# Reading a nanobody interface on a DNA repair methyltransferase

How can a binder cover a surface that mixes acidic and greasy side chains without leaving a buried charge unpaired? This site on methylated-DNA--protein-cysteine methyltransferase from Candidatus Dojkabacteria posed that problem, with glutamates lying close to hydrophobic residues across helix and loops.

Target sequence: MSTASDAVFRSLRLVPKGRVVTYGQLASASGIKSARAVGRILHNNPNIETNPCHRVVFADGSLSESFAFGGFEAQYELLRSEGVFFSKNKVDLKISGYHFREVDGSPLS

Starting nanobody (VHH): QVQLVESGGALVQPGGSLRLSCAASGFTVSINYMRWYRQAPGKEREWVAGMVAGSSIKSYEDSVKGRFTISRDDARNTVYLQMNSLKPEDTAVYYCNVKVGQKYWGQGTQVTVSS

Folding the sequences together gives this model.
């Protein structure tokens, strides 16, 4: 398991039930330069119970057709079950988005 | 060949309980996203519950949360839906579903909640 992978999963565990982050936000919080690299790391997630990768969405709020634990429908149904808000089949990031925090409580991205 | 066979549907009174079973063959339930759907008379088929592939994570439609529990028995390759506190609104044909390349459905099992 790489250091980059550890950083990504560590940051991902901060995202609470009912909230989502984008690949870009997760990359930034994890010190990873590429949202695409984050996507590759999440695709190899060994345990969705500890690493809630379903809570990661595209910048426009859209979900992944290739979500590793059951595709679009699994991600959608999980997020709906957690209380995530959707508008036109995309997550409403204004309502359900999460912002990582600095040590002093200010938004990280 | 993928097959799903639902059973356990019955006529019950409001407040009652039922356990539905979905016996699966031709694929392994524990590594696939297993779902329960239902279809009431005159309505479209609606998602009820799901159990995430390779995990114990479960998801539920809002109207059944706290009353229904999805589970699986890996040794028997079977998925269950425990339904408690049943209401007339739960009256429907219940189907289990999986996608293994394409979507597969069982024949359904009738649940009727009436006094």
């Amino acid at each position: 398991m790489s250091t980059a992978s550890d950083a990504v999963f560590r940051s991902l565990r901060l995202v609470p039930k009912g909230r989502v982050v984008t690949y870009g936000q997760l990359a930034s919080a994890s010190g990873i330069k590429s949202a695409r690299a984050v996507g590759r790391i999440l695709h190899n997630n060994p345990n969705i119970e500890t690493n809630p990768c379903h809570r990661v969405v595209f910048a426009d709020g859209s979900l992944s057709e290739s979500f590793a634990f059951g595709g679009f429908e699994a991600q959608y149904e999980l997020l709906r079950s957690e209380g995530v808000f959707f508008s036109k089949n995309k997550v409403d990031l204004k309502i359900s988005g999460y912002h990582f925090r600095e040590v002093d409580g200010s938004p990280l991205s | 060949q993928v097959q799903l066979v639902e059973s356990g549907g019955a006529l019950v009174q409001p407040g009652g309980s039922l356990r539905l079973s979905c016996a699966a063959s031709g694929f392994t339930v524990s590594i696939n996203y297993m779902r329960w759907y239902r279809q009431a008379p005159g309505k479209e088929r609606e998602w009820v519950a799901g159990m995430v592939a390779g995990s114990s994570i479960k998801s539920y439609e809002d109207s059944v949360k706290g009353r229904f529990t999805i589970s699986r028995d890996d040794a028997r390759n079977t998925v269950y839906l425990q339904m408690n506190s049943l209401k007339p609104e739960d009256t429907a044909v219940y189907y289990c579903n999986v996608k293994v390349g394409q979507k597969y459905w069982g024949q359904g099992t009738q649940v009727t909640v009436s006094s």

Residues are numbered sequentially along each chain, not by an antibody scheme. All structures and outcomes here came from computational prediction, and none from experiment.

Initially, binder Y33, R35, W47 and K103 engaged the target's helical E73, A74 and E77. CDR2 lay against target loop residues I48, E49 and F69 and helical L78, while framework Y60 and K65 reached target S81. Each trial mutated the reference, meaning the best binder so far, which at first was the starting design.

## Trial 1: S59→Y

S59→Y in CDR2 ranked far lower than the reference. The serine had rested against target L78, and with tyrosine the complex could not be modelled confidently. The ring probably needed more room than this position offered.

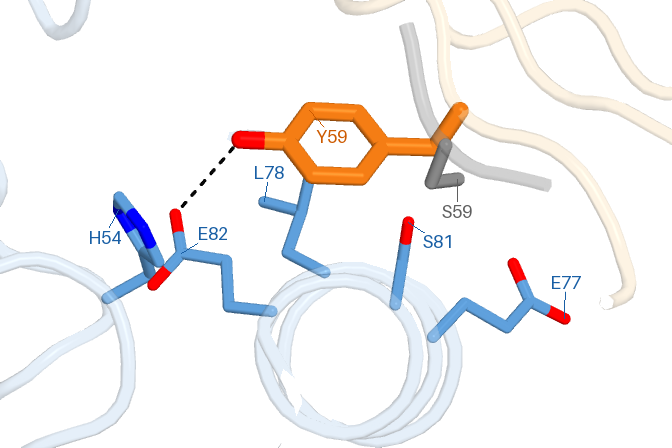
S59→Y near target E77, L78 and S81, with the old side chain gray, the new one orange and target residues blue. The close-ups each come from a single predicted structure, whose polar contacts are dashed; the text goes by what most predictions agree on, which may be fewer bonds.

## Trial 2: V52→S

V52→S in CDR2 was predicted to be severely damaging. Valine had nestled among target I48, F69 and L78, whereas serine gave no reliable binding arrangement. A small polar group was presumably poor cover for this hydrophobic patch.

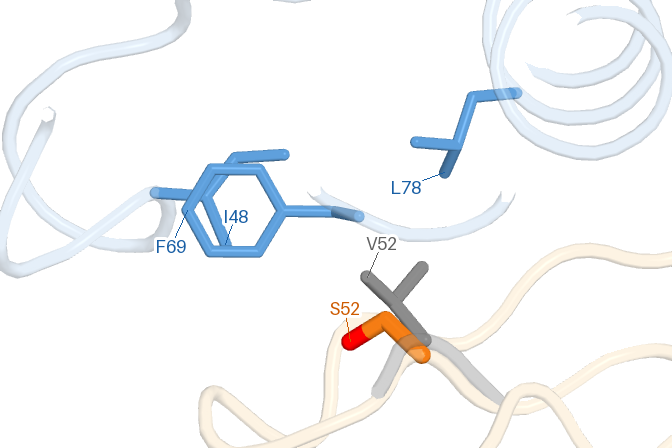
V52→S, laid onto the earlier pose, with target I48, F69 and L78.

## Trial 3: A53→S

A53→S in CDR2 was predicted to be tolerated, ranking about level. Alanine had only grazed target F69, while serine hydrogen-bonded to its backbone. That bond may merely have replaced bonds to water, and the reference kept alanine.

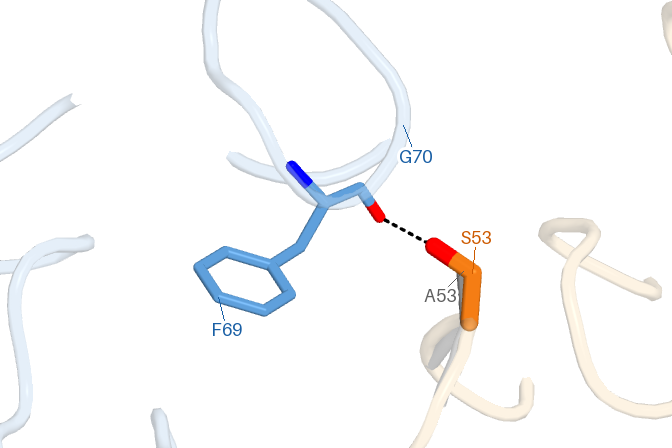
A53→S beside target F69 and G70.

## Trial 4: Y33→R and S59→R

Together, Y33→R in CDR1 and S59→R ranked much lower. Tyrosine had lain on target A74 and hydrogen-bonded to E77, and serine had touched L78. No dependable pose remained, so adding positive charge near acids was not enough, although either arginine could have been responsible.

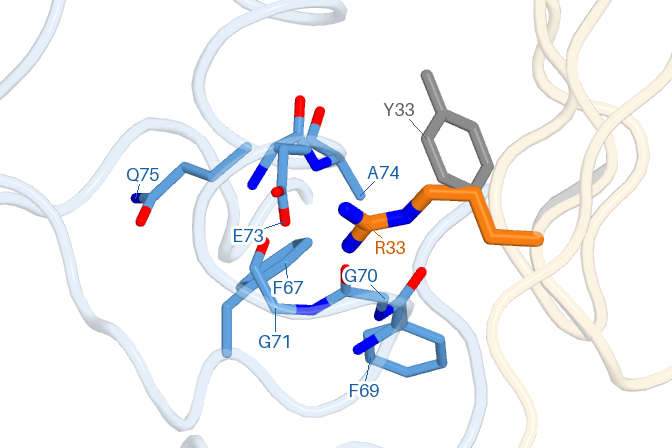
Y33→R, superposed on the earlier pose, near target F69, E73 and A74.

## Trial 5: I57→R and S59→H

The CDR2 pair I57→R and S59→H was predicted to be highly damaging. Isoleucine's contacts with target I48 and E49, and serine's with L78, gave way to an uncertain complex. Crowding at position 59 would fit trial 1, but losing a hydrophobic residue at 57 may also have mattered.

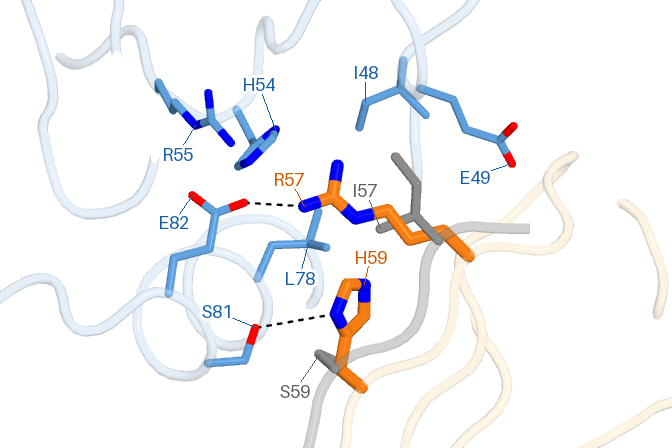
I57→R and S59→H with target I48, E49 and L78.

## Trial 6: V52→S and S55→A

Combining V52→S with S55→A in CDR2 lowered the ranking sharply. Valine had covered the hydrophobic patch and S55 had touched target E49, but the variant could not be placed with confidence. V52→S had done this alone, so little could be learned about alanine.

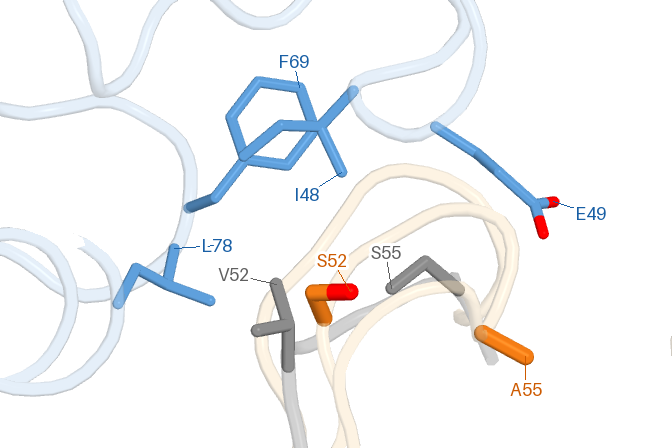
V52→S and S55→A with target I48, E49, F69 and L78.

## Trial 7: Y33→W and R35→K

Y33→W with R35→K, both in CDR1, ranked far below the reference. Both original residues had bonded to target E77, arginine through a salt bridge, and the new pair yielded no trustworthy pose. Lysine preserved the charge while tryptophan changed both shape and hydrogen bonding, making tryptophan the likelier cause.

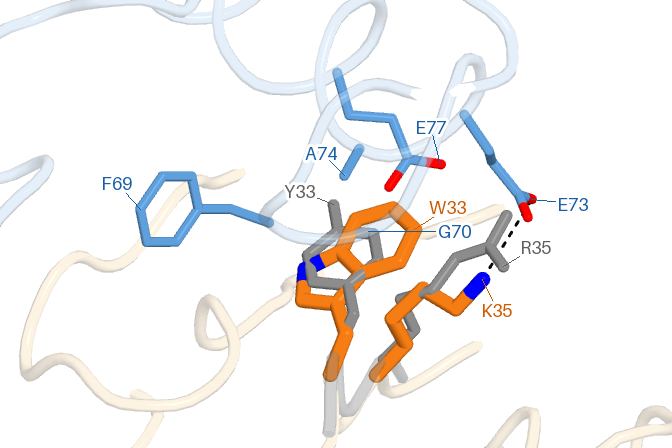
Y33→W and R35→K near target E73, A74 and E77.

## Trial 8: Y33→I

On its own, Y33→I was predicted to be very damaging. Isoleucine offered neither a flat ring for target A74 nor a hydroxyl for E77, and the binder's placement became uncertain. Hydrophobicity alone appeared insufficient here.

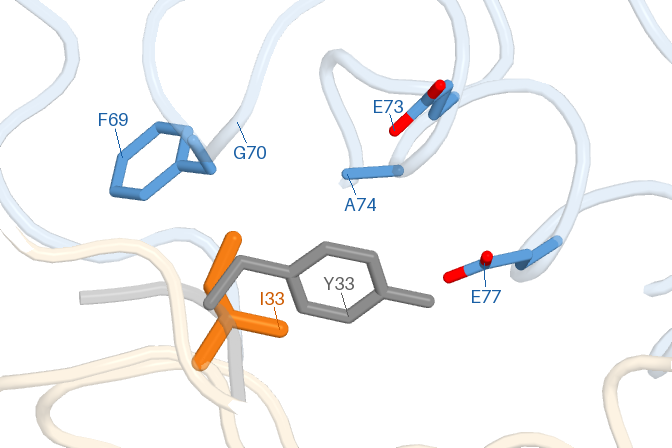
Y33→I near target E73, A74 and E77.

## Trial 9: S56→V and K103→R

S56→V in CDR2 with K103→R in CDR3 ranked lower. Valine kept the backbone hydrogen bond to target E49, and arginine kept the salt bridge to E73. These contacts did not explain the decline, and neither mutation was tested separately.

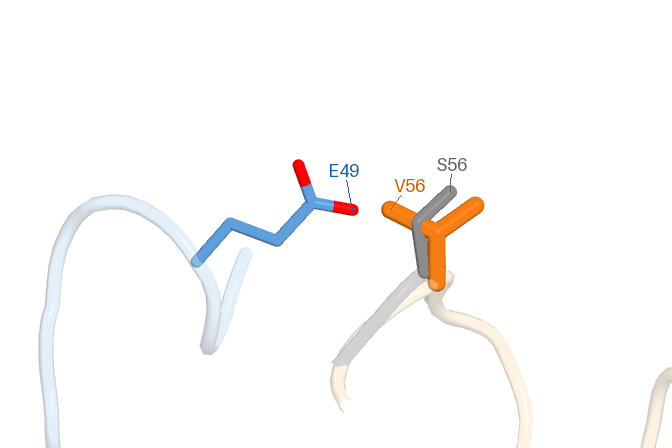
S56→V beside target E49.

## Trial 10: S59→F

S59→F ranked far lower. As with tyrosine, replacing the serine against target L78 left no credible pose. Phenylalanine lacks tyrosine's hydroxyl, so their shared bulk was the likely difficulty, even beside a hydrophobic partner.

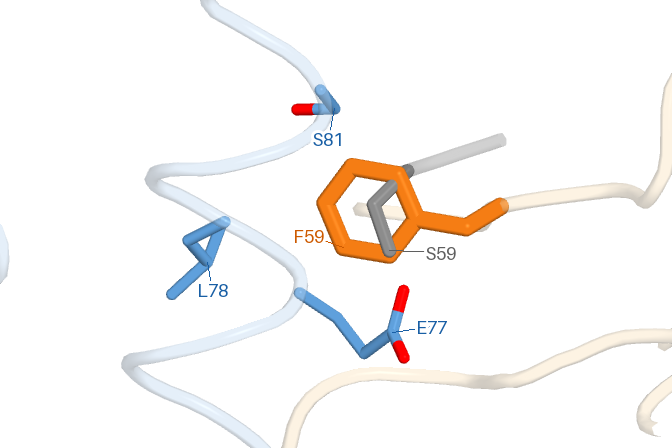
S59→F with target E77, L78 and S81.

## Trial 11: Y33→F and R35→Y

The prediction for Y33→F with R35→Y was strongly damaging. The mutations removed the hydroxyl and the positive charge that had engaged target E77, and the complex was no longer well defined. The acid may have been left short of partners.

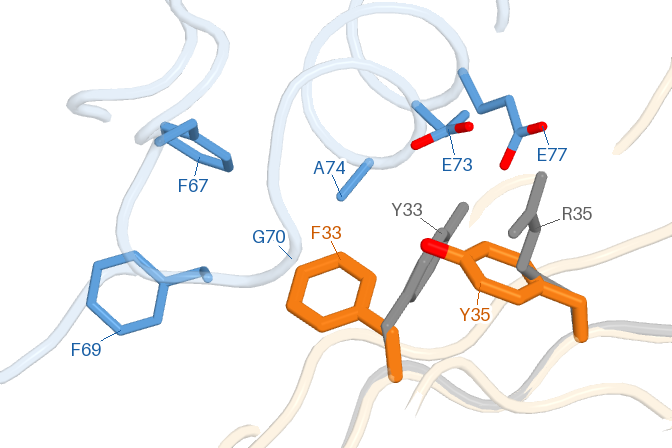
Y33→F and R35→Y, overlaid on the earlier pose, near target E73, A74 and E77.

## Trial 12: Y33→F and S55→R

Pairing Y33→F with S55→R also ranked much lower. Phenylalanine could not reproduce the hydrogen bond to target E77, and arginine replaced a small neighbour of E49. No reliable pose emerged, which again suggested a role for the hydroxyl without isolating it.

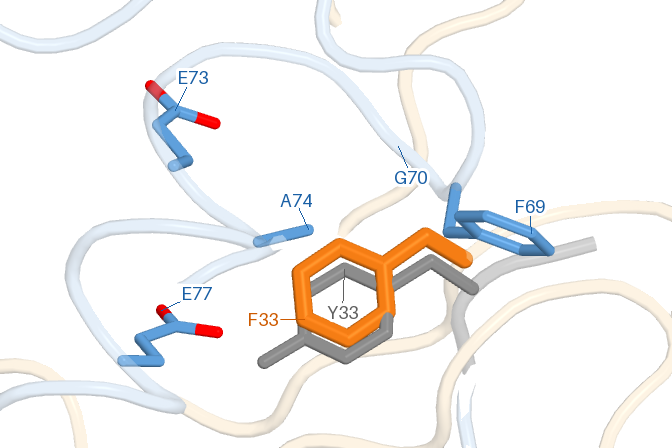
Y33→F with target E73, A74 and E77.

## Trial 13: R35→K and I57→L

R35→K with I57→L was predicted to be advantageous, and the variant became the reference. Arginine had touched target E73 and formed a salt bridge with E77, whereas lysine bridged to both. Leucine stayed on target I48 and traded E49 for L78. Better charge pairing or hydrophobic fit could have explained the gain. Lysine's presence here also pointed back to tryptophan in trial 7.

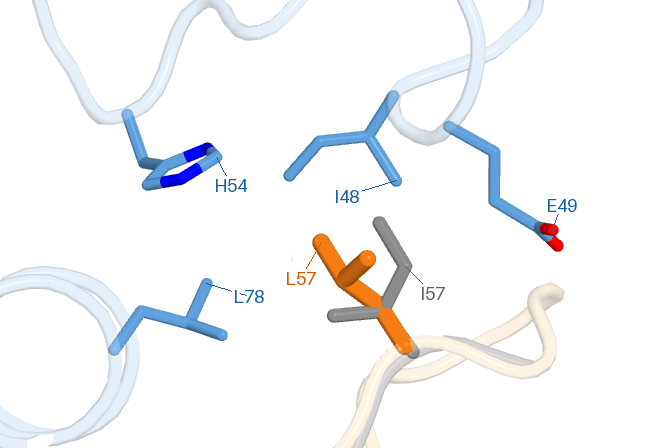
I57→L with target I48, E49 and L78.

## Trial 14: Y33→R and K35→M

Y33→R with K35→M ranked far below the new reference. Methionine could not maintain the salt bridges to target E73 and E77, and arginine replaced the ring on A74. The pose became unreliable, suggesting that charge at position 33 could not substitute for the tyrosine and lysine together.

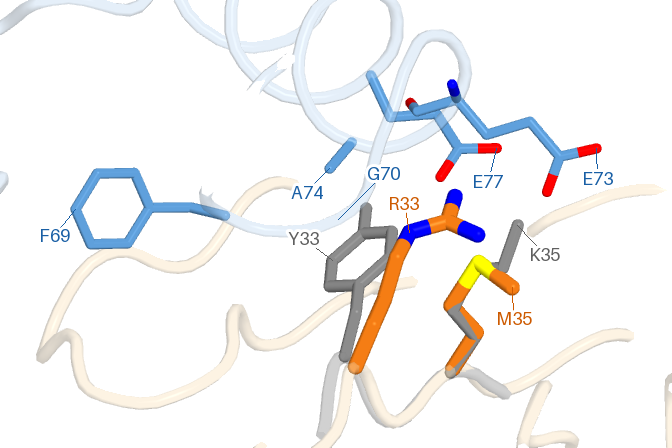
Y33→R and K35→M, placed on the earlier pose, near target E73, A74 and E77.

## Trial 15: I31→K and V52→I

I31→K in CDR1 with V52→I ranked higher, and both were carried forward. Position 31 made no lasting target contact before or after, while isoleucine touched target I48, F69 and L78 as valine had. Its extra carbon may have filled the patch better, although lysine could have helped through longer-range attraction to the acidic site.

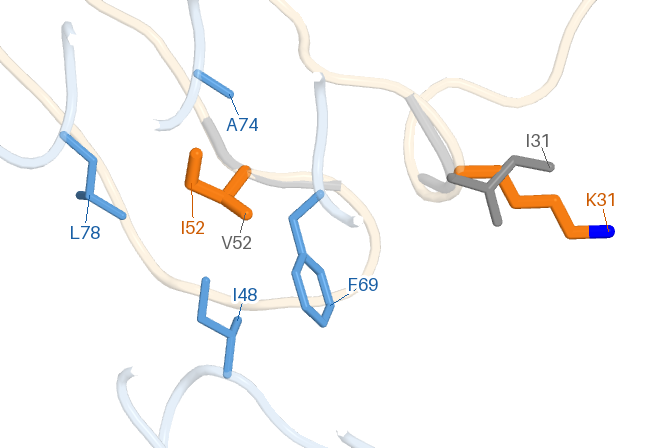
V52→I and I31→K, with target I48, F69, A74 and L78.

## Trial 16: A53→P

A53→P was predicted to be advantageous and joined the reference. Where alanine had brushed target F69, proline packed against F69 and G70. Binder Y33 gained contact with target E73, and binder I52 left target I48 and F69 while gaining A74. Proline's ring may have both supplied packing surface and stiffened CDR2 in a suitable shape.

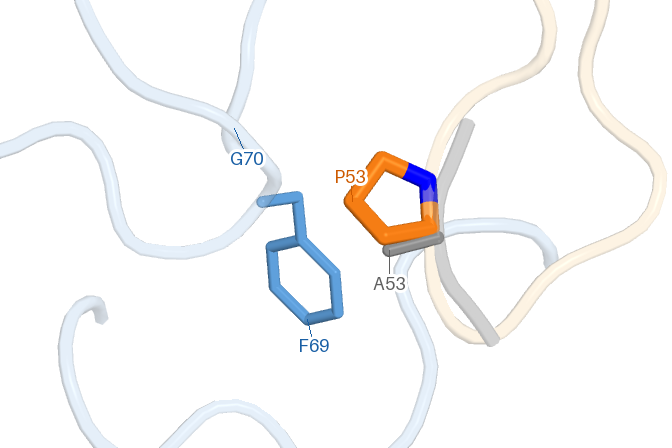
A53→P beside target F69 and G70.

## Trial 17: S55→L and S59→A

S55→L with S59→A ranked far lower. Leucine still touched target E49, but alanine contacted only L78, where serine had by now also reached E77. Binder Y33 lost target E73, P53 lost G70, and L57 shifted from E49 to L78. Either mutation could have unsettled the interface, so smallness at position 59 was not necessarily enough.

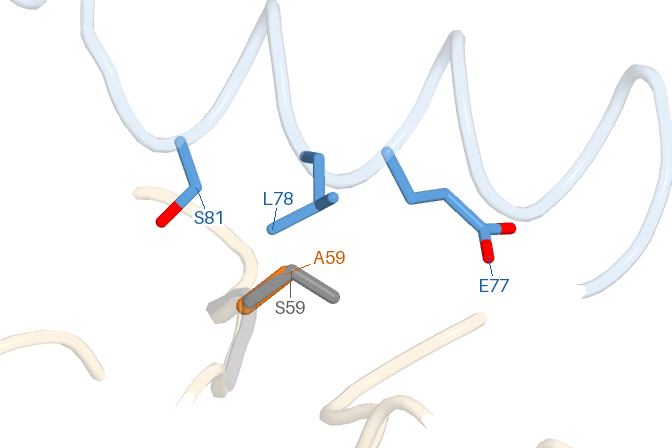
S59→A with target E77, L78 and S81.

## Trial 18: G54→L and G101→K

G54→L in CDR2 with G101→K in CDR3 was predicted to be tolerated, with no clear gain. Neither glycine had contacted the target consistently. Leucine reached target F69, while lysine found no stable partner. The added packing may have been too peripheral to matter, and the reference was unchanged.

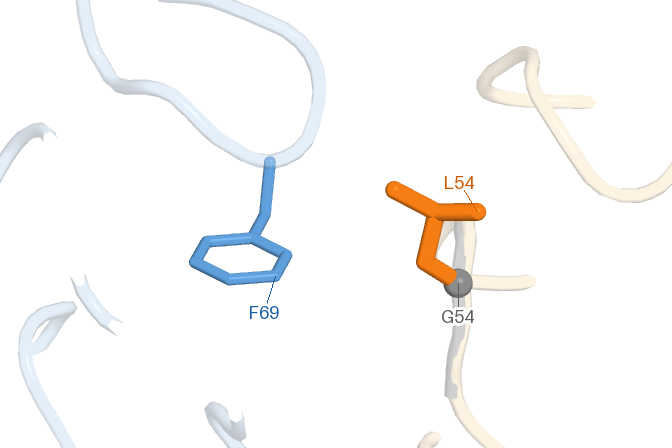
G54→L beside target F69.

## Trial 19: G101→K and Q102→K

G101→K with Q102→K in CDR3 ranked about the same, and neither was kept. Neither position held a steady target contact before or after. Positive charge without an acidic partner apparently added little here.

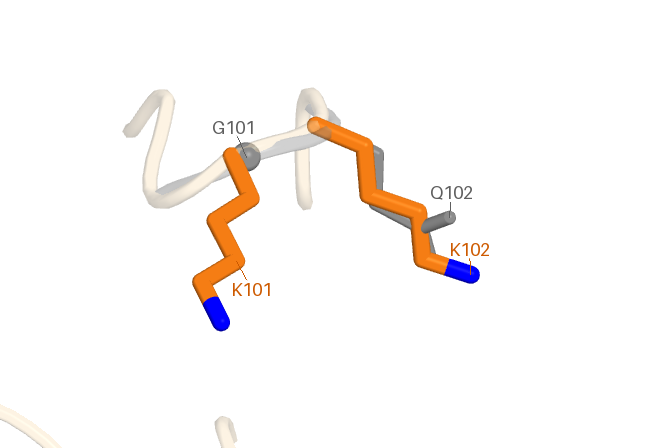
G101→K and Q102→K, with no target residue close enough to draw.

## The resulting design and what the target favored

The best design, from trial 16, combined I31→K, R35→K, V52→I, A53→P and I57→L. It ranked far higher than the starting nanobody, and its interface was predicted with confidence.

Final sequence: QVQLVESGGALVQPGGSLRLSCAASGFTVSKNYMKWYRQAPGKEREWVAGMIPGSSLKSYEDSVKGRFTISRDDARNTVYLQMNSLKPEDTAVYYCNVKVGQKYWGQGTQVTVSS

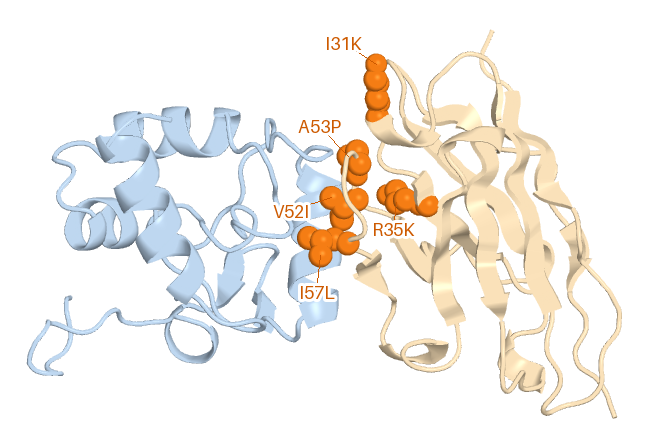
The final complex, with the target pale blue, the binder pale orange and side chains that differ from the start as orange spheres.

At the acidic helix, the predictions favored tyrosine at binder position 33, packing on target E73 and A74 and hydrogen-bonding to E77, and a positive residue at 35, ultimately lysine bridging both acids. Binder W47 also bonded to target E77, and K103 paired with E73. Binder Y60 and K65 held target S81, although they and W47 were never varied.

In CDR2, the predictions favored aliphatic side chains: I52 against target A74 and L78, P53 against F69 and G70, and L57 against I48 and E49. The best design retained small serines at binder positions 55 and 56 by target E49, and at 59 against E77 and L78.

The clearest changes to avoid, each tested alone, were serine at 52, an aromatic ring at 59 and isoleucine at 33. Every variant lacking Y33, S59 or the positive charge at 35 ranked far lower, though many carried a second mutation. Overall, the predictions favored pairing the helical acids directly and covering the neighbouring hydrophobic surface closely, without crowding it.